Q: The target is urease accessory protein UreF from Verrucomicrobiales: MGLLRTGSDLHSHESDGSRMTTDPWLWLLQANDTAYPSGSYAHSFGLEELVEAGVVTTAADLEAFIGRQILPALLTFEIPFFAKAHAAAVSGNLDELLVLDTELDAWRIPAELRDASRRIGSQRLDLLAQLDPSPLVMEYRSRSPRSHHLVVTALELAAVPVNQAARAFAFQSVAGLAAASMKLMRVGQTACQLVVRRSLATLGESIDDSLSQPVDGWFNPLVEIASLRHARANHRLFIS

The starting minibinder is: MYEILAKARKFNSGLTILQLLIRNEDGEVVAFSAGQDPDDFKPVLELYLSEEKVREALERIKGPNVRFKIEP

Folding the sequences together gives this model.
């Protein structure tokens, strides 16, 4: 007669409770909302040190810092690297994600920035495992619980096309620095939003070109960070 | 002795971005950075080079893709 183990019926009940079928655009909005654990404040790219040293004290200084340091790094390294991680996430290639996380760790030469990246990444990965406990997410978290923010974001946005996912990632960096600046210095909300708007306009002109270019091979050595720690121990300000 | 590598990347928008990489004598990368022009690299170069050598490096970086060694 009927099976007492109605597996397909039982599976449909369980899948209703565990399935993430959110529209990729709506998910992208949630993952980039200010209430979502973000890299904005904790992943400041050394902004706190620059504010303390008096290098960045106004909205104009913040905009110059983003335009001269952050956008160049995003367009030439972070976005191409993100695209590699995103492709690995889309293909379910766990081993490649792990390799990319290890490689990225080596490129995060200042220890404070490396630790901040892992802290944000671990917070987001923990939340992702609660919101979307897919086999890939759960296995990745098991193997790399303190993964970098960039790689975790690529995993989070695997269902989002790479062009939109990269924009969301780049937005996190720009918006996060702006939000941190309001806490670190006297920059009002309107001035902050104007900085963000202009920075995103500049980014938008080049981001698709950035995505079509490979990560430059001469940026692929193993990295020893002892010399940066030595330079920082002499209390000199570092810009990289 | 340090090795300085610098290159320019041109985007279709017309934007040109400079990348800098510094290696120590053991071949280890001790810094990498990106900027809009050579002067953006002055702070990171000052970590490793004397004032005179920073000025020399900044002038040499103004060329197209460059690779050179320089005494601190």
């Amino acid at each position: 007669m009927g099976l007492l183990r109605t597996g397909s019926d039982l599976h449909s009940h369980e899948s209703d409770g565990s399935r993430m079928t959110t529209d990729p655009w709506l998910w992208l909005l949630q993952a980039n909302d200010t209430a979502y654990p973000s890299g904005s404040y904790a992943h400041s790219f050394g902004l706190e040190e620059l504010v303390e040293a008096g290098v960045v004290t106004t909205a104009a200084d913040l905009e110059a810092f983003i335009g001269r340091q952050i956008l160049p790094a995003l367009l030439t390294f972070e976005i191409p690297f993100f695209a590699k991680a995103h492709a690995a996430a889309v293909s379910g290639n766990l081993d490649e994600l792990l390799v990319l996380d290890t490689e990225l760790d080596a490129w995060r030469i200042p220890a404070e920035l490396r630790d901040a990246s892992r802290r944000i990444g671990s917070q987001r990965l923990d939340l992702l495992a609660q919101l979307d406990p897919s086999p890939l997410v759960m296995e990745y978290r098991s193997r790399s619980p303190r993964s970098h923010h960039l790689v975790v974001t690529a995993l989070e946005l695997a269902a989002v096309p790479v062009n939109q996912a990269a924009r969301a990632f780049a937005f996190q960096s720009v918006a996060g620095l702006a939000a941190a600046s309001m806490k670190l210095m006297r920059v009002g909300q309107t001035a902050c939003q104007l900085v963000v708007r202009r920075s995103l306009a500049t980014l938008g002109e080049s981001i698709d070109d950035s995505l079509s270019q490979p990560v430059d091979g001469w940026f692929n050595p193993l990295v020893e960070i002892a010399s940066l720690r030595h330079a920082r121990a002499n209390h000199r300000l570092f810009i990289s | 002795m340090y090795e300085i590598l610098a290159k320019a990347r041109k985007f279709n928008s017309g934007l040109t971005i400079l990348q800098l990489l510094i290696r120590n004598e053991d071949g280890e990368v001790v810094a990498f950075s990106a900027g809009q022009d050579p002067d953006d690299f002055k702070p990171v170069l000052e970590l490793y080079l004397s004032e005179e050598k920073v000025r020399e490096a900044l002038e040499r970086i103004k060329g197209p893709n460059v690779r050179f060694k320089i005494e601190p």

A: All structures and binding changes here are a model's predictions, not observations.

Q: The first step makes L5E, F11Y, Q19I and G35A in the binder. F11 rests against the target's L75, T76, S206, D209 and S210, and Q19 against its T76, W218 and F219. L5 grazes target W218, and G35 target R68 and P72. Would this variant hurt the binder's grip?

A: Yes, predicted binding weakens greatly, so the starting sequence remains the working design. Y11 hydrogen-bonds to the backbone of target L75, but the pose shifts. I19 keeps only target T76, and binder L21 leaves target W107 and F219. Losing these aromatic contacts may outweigh the new bond.

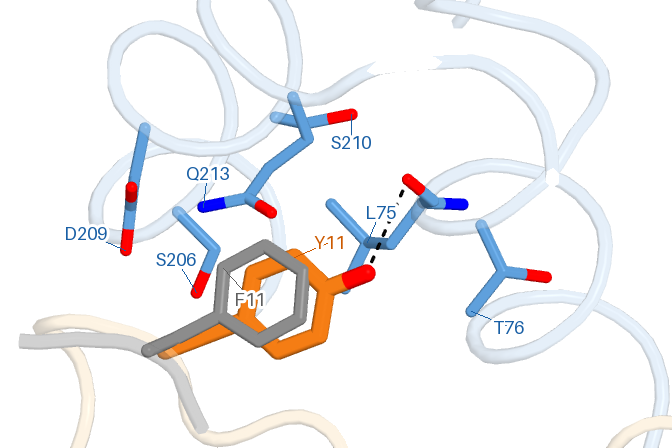
F11Y beside target L75, T76, S206, D209 and S210, with the old side chain gray, the new one orange and target residues blue. The close-ups each come from a single predicted structure, whose polar contacts are dashed; the text follows the consensus of the predictions, so the two can differ.

Q: Next come F11Q and L15Y, neighbors on adjacent binder strands. L15 just brushes target L75 and S206, part of F11's site. Is this variant a weaker or stronger partner?

A: Far weaker, the model suggests, and it is dropped. It has no reliable placement on the target. Glutamine probably cannot replace a ring lying over leucine and threonine, though the bulkier Y15 could also contribute.

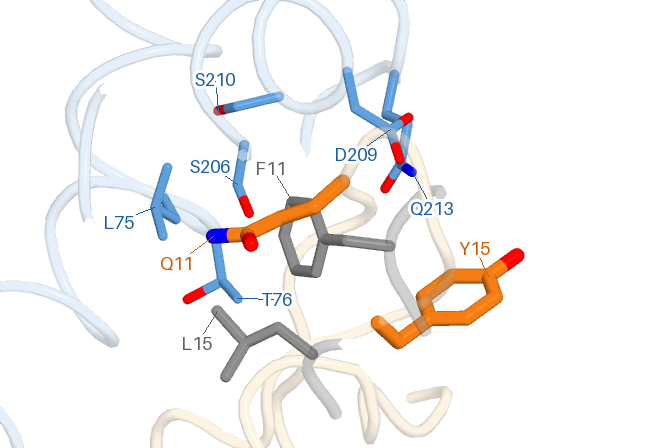
F11Q and L15Y laid onto the earlier pose, near target L75, T76 and S206.

Q: Of the binder residues changed by A6K, E28D, F32R and E46T, only F32 has a steady contact, lying against target W107. Do these mutations make the association less stable?

A: Yes, it is predicted to be much less stable, and none is kept. The docking becomes uncertain. F32R is the natural suspect, since it puts a charge on a hydrophobic patch, but it is not tested alone.

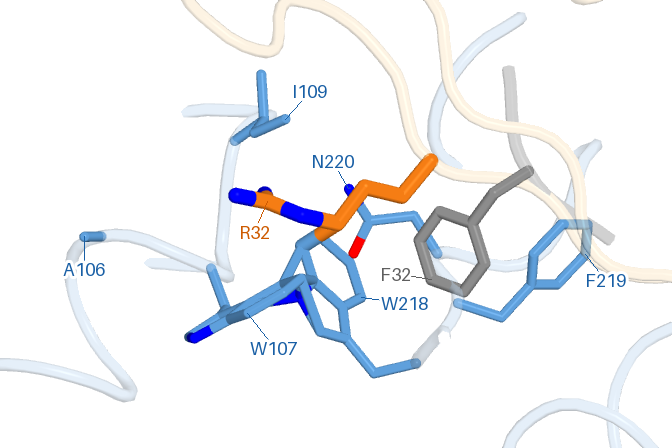
F32R near target W107, I109, W218 and F219.

Q: Could F11Y with A34M give a tighter hold? Binder F11 covers the patch around target L75, and A34, on the third strand, sits against target P72.

A: No, the computed hold is far looser, and both are discarded. No convincing complex emerges. Methionine may be too long for the space by the proline, but F11Y has now appeared in two poor variants, so either could be responsible.

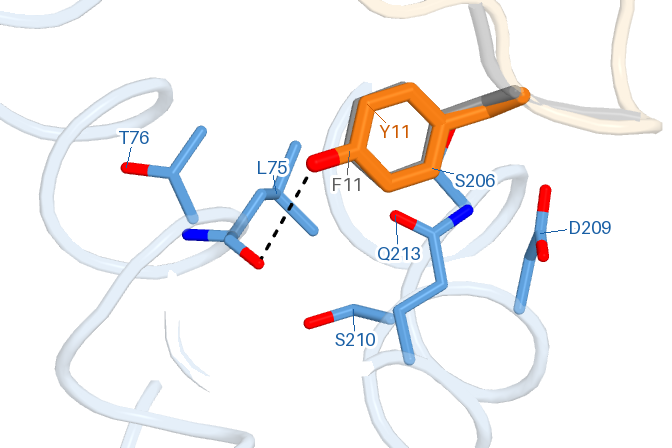
F11Y among target L75, T76, S206, D209 and S210.

Q: N12K and Q36L both change binder loops. N12 touches target D209 and hydrogen-bonds to it through its own backbone, while Q36 bonds to the backbone of target G67. Would they hurt the grip?

A: No, they are predicted to improve it, and this becomes the working design. In a shifted pose, K12 keeps the backbone bond, and L36 lies against target R68 and P72. Leucine plausibly suits the proline ring and arginine's hydrocarbon stem, while lysine's charge may suit the nearby aspartate.

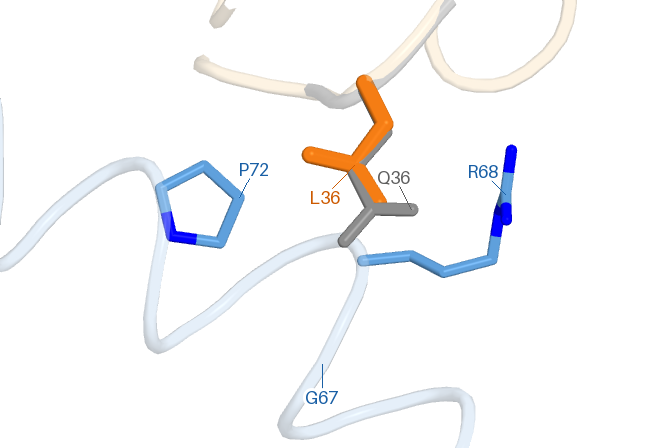
Q36L beside target G67, R68 and P72.

Q: What about L5S and A31P? Binder L5 only skims target W218, and A31 skims target I109. Is the variant weaker or stronger?

A: Much weaker in the prediction, so it is set aside. Neither new residue makes a steady contact, and binder K7 and L21 lose their packing with target D216 and W107, respectively. Both mutations fall in strands, and proline removes a backbone hydrogen-bond donor, so the sheet itself may suffer.

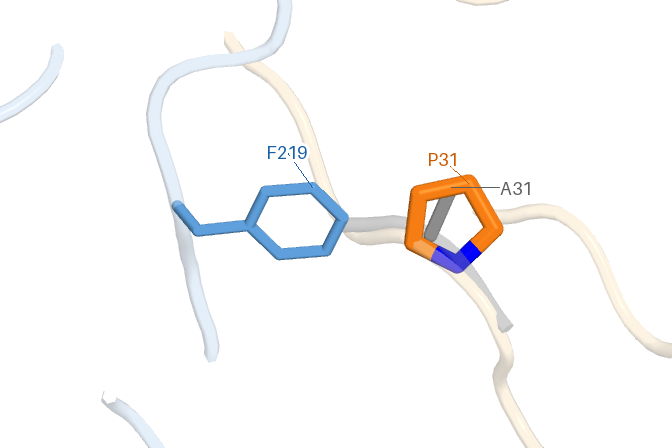
A31P near target F219, with the old binder laid onto the new pose.

Q: A6S is in the binder's first strand and P43R in its first helix. Neither old residue steadily touches the target. Does the association become less stable?

A: No, the modelled association becomes more stable, and both join the working design. The pose shifts, R43 reaches target L50, and binder Q19 regains a contact with target F219 that it had lost. S6 makes no steady contact. Replacing proline may help the helix settle against the target, though the mutations are not separated.

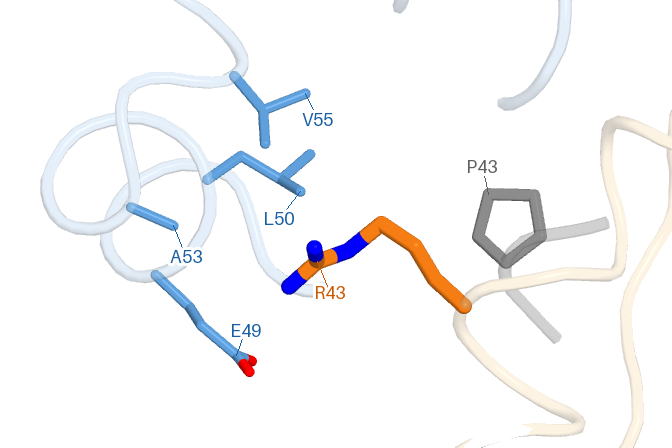
P43R near target E49, L50, A53 and V55.

Q: Could L15F and D40M tighten the hold? Binder L15 lightly touches target L75 and S206. D40 forms a salt bridge with target R68 and a backbone hydrogen bond with target Q69.

A: No, the expected hold is much looser, and neither is retained. M40 still touches target R68, but both polar links vanish, as does binder Q19's hydrogen bond to target T76. F15 only grazes target S206. Losing the charge pair is a likely cost, and the ring at 15 may add to it.

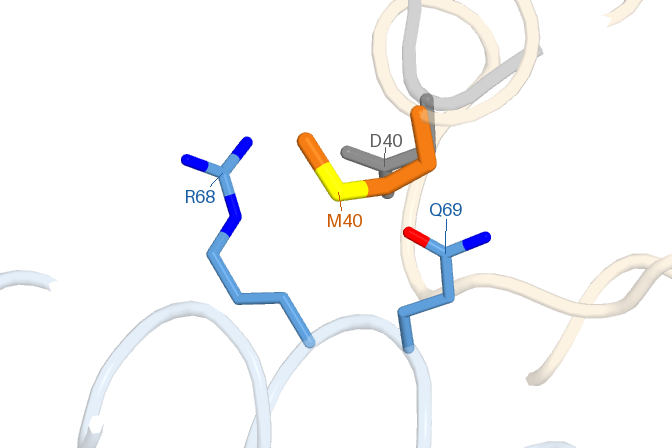
D40M beside target R68 and Q69.

Q: E28D and A34G each shorten a binder side chain. E28 currently touches target R232, and A34 nestles against target P72 and A73. Would this hurt the grip?

A: Yes, predicted binding drops sharply, and the working design stays. The model cannot settle on a pose. Glycine removes a snug methyl group and makes a strand more flexible, which could explain it, although E28D also appeared in an earlier poor variant.

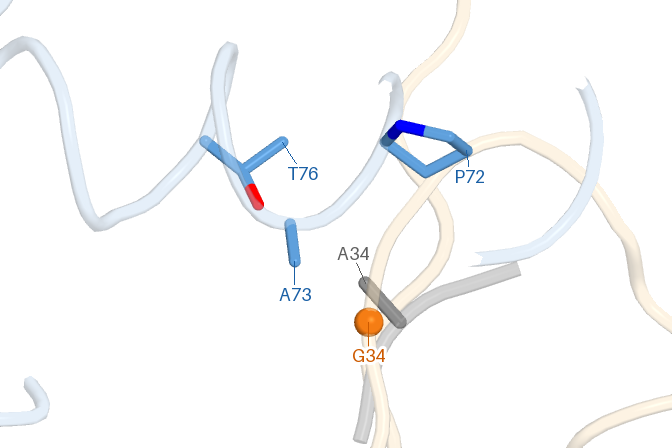
A34G laid onto the earlier pose, beside target P72, A73 and T76.

Q: Now K12L comes with A34M. Binder K12 holds target D209 through its backbone, and A34 faces target P72 and A73. Is this a weaker or stronger partner?

A: Far weaker, according to the model, and it is not adopted. Its placement is again unreliable. Both larger and smaller residues at 34 have fared badly, suggesting an alanine-sized space, but always alongside another mutation. Here leucine also removes a positive charge near an aspartate.

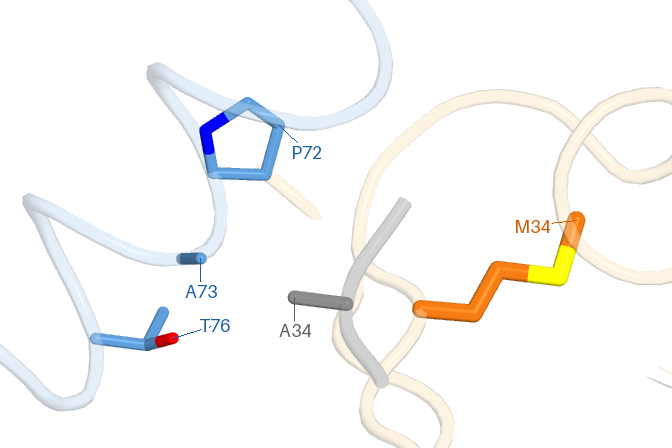
A34M laid onto the earlier pose, beside target P72, A73 and T76.

Q: Do K7R and R43S destabilize the association? Binder K7 lies along target W218 and F219 and hydrogen-bonds to the W218 backbone, while R43 touches target L50.

A: No, computed stability is about the same, so the working design is unchanged. R7 keeps only the packing with target W218, S43 touches target F238 instead, and binder L5 closes on target W218. Arginine seems dispensable at 43, unless gains and losses are cancelling.

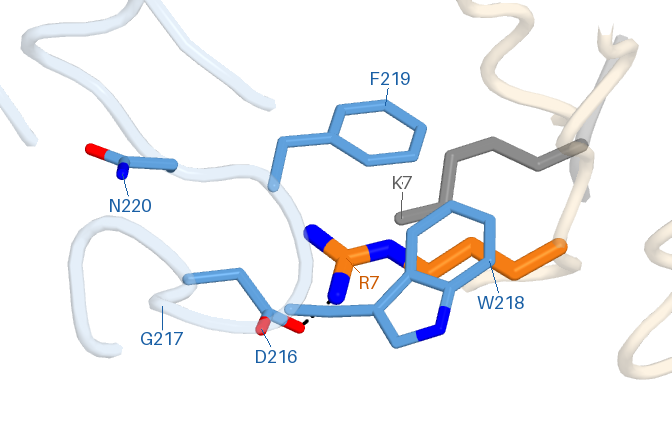
K7R beside target D216, W218 and F219.

Q: L5E, R9E, K10R and F11H all alter the binder's first strand. R9 hydrogen-bonds to target Q213, which K10 brushes. L5 grazes target F219, and F11 covers the L75 patch. Could they give a tighter hold?

A: No, a far looser one is predicted, and all are dropped. No dependable pose remains. Histidine is more polar than phenylalanine, and the new glutamates may be repelled by target D209 and D216, but the blame cannot be divided.

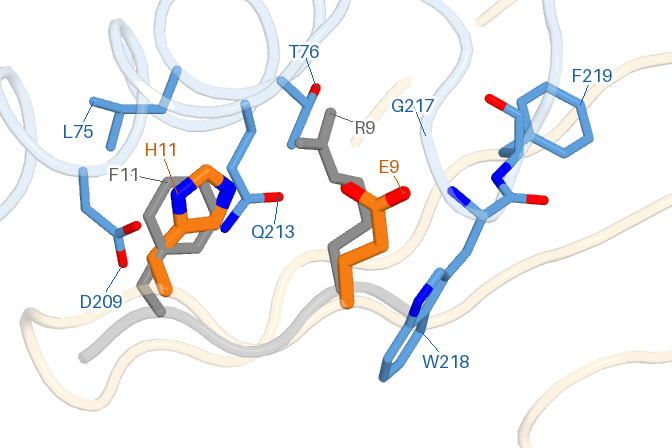
F11H and R9E laid onto the earlier pose, near target L75, T76, D209 and Q213.

Q: Would R9L, L21M, D37Y and R43V hurt the grip? Binder R9 bonds to target Q213, L21 sits against target W107 and F219, D37 forms a salt bridge with target R68, and R43 touches target L50.

A: Yes, modelled binding is much weaker, so nothing carries forward. The binder's position becomes uncertain. Leucine and tyrosine cannot reproduce the old hydrogen bond and salt bridge, and that combined loss may be too much.

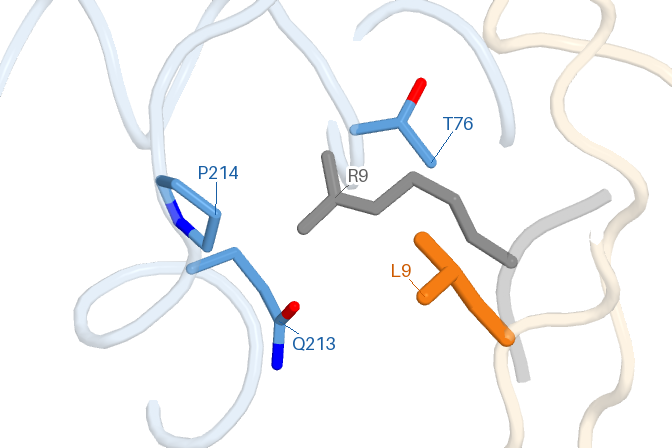
R9L near target T76, Q213 and P214.

Q: With A8M and R23K, is the binder a weaker or stronger partner? Its A8 scarcely reaches target W218, and its R23 forms a salt bridge with target E224.

A: Apparently neither, as predicted binding stays similar, and the working design stands. K23 preserves the salt bridge, and M8 has no steady contact. Either positive side chain seems able to serve that glutamate.

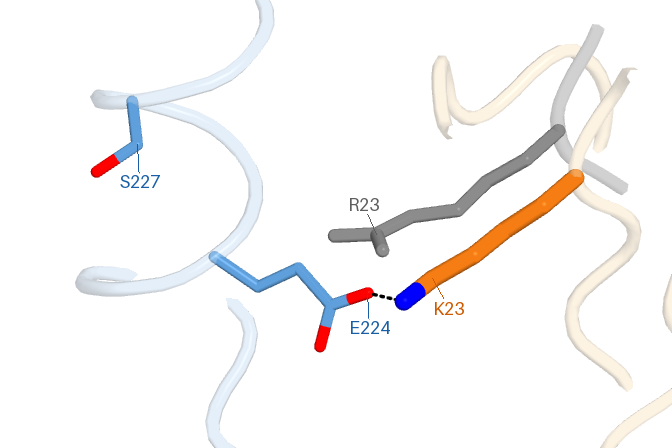
R23K beside target E224 and S227.

Q: Do L15M, Q19N, D26K and L58V make the association less stable? Binder L15 grazes target L75 and S206. Q19 hydrogen-bonds to target T76 and touches F219, while D26 and L58 have no steady contacts.

A: No, predicted stability rises, and all four enter the working design. N19 keeps the bond to target T76 and touches both W218 and F219. M15 remains marginal, and K26 and V58 make no steady contact. The shorter amide may fit better between the threonine and the rings, though its effect is not isolated.

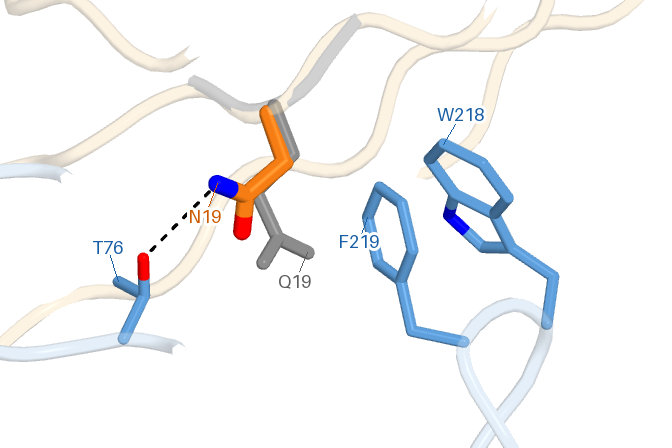
Q19N among target T76, W218 and F219.

Q: M15L, N19Q and L36Q restore starting residues, and K69T comes with them. Binder M15 brushes target L75 and S206, N19 engages target T76, W218 and F219, L36 covers target R68 and P72, and K69 has no steady contact. Could this tighten the hold?

A: No, the computed hold is looser, so the working design is kept. Q19 lacks the hydrogen bond to target T76 and the W218 contact. Q36 regains its bond to target G67 but gives up leucine's packing. This supports N19 and L36 without distinguishing their contributions.

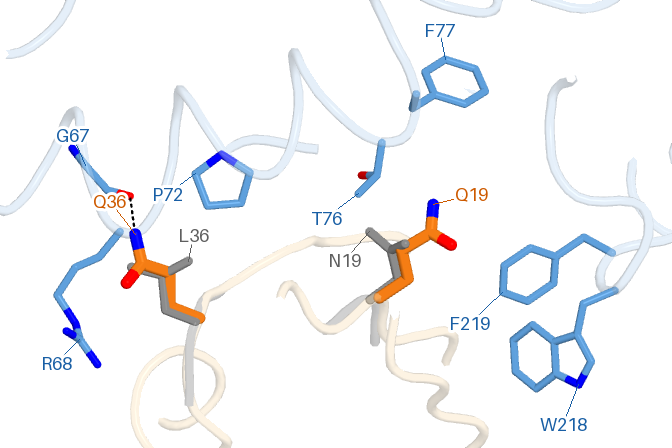
N19Q and L36Q near target G67, R68, P72, T76, W218 and F219.

Q: Which design comes out best overall?

A: The one carrying A6S, N12K, L15M, Q19N, D26K, Q36L, P43R and L58V. It is predicted to bind far better than the start, with a confidently modelled interface: MYEILSKARKFKSGMTILNLLIRNEKGEVVAFSAGLDPDDFKRVLELYLSEEKVREAVERIKGPNVRFKIEP

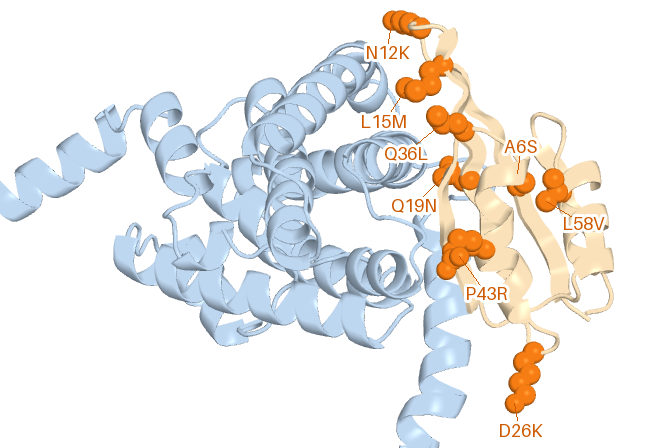
The final complex, with the target pale blue, the binder pale orange and side chains that differ from the start as orange spheres.

Q: What does this target want from a binder?

A: The predictions favor a sheet with hydrophobic side chains at the center of the interface. Binder F11 and I17 cover target L75 and T76, while L21 and F32 meet target W107 and F219. Near target P72, they favor a small alanine at 34 and a leucine at 36. At 19, a short amide can bond to target T76 while touching W218 and F219.

Around that center, they favor matched polar partners: binder D40 with target R68, a positive residue at 23 with target E224, R9 near target Q213, and the backbone of residue 12 with target D209. Positions 7, 8 and 43 appear more forgiving.

They disfavor replacing F11, charging position 32, resizing A34, placing rings at 15, putting proline in a strand and removing the acids facing target R68. Every step combines mutations, so each preference is an inference.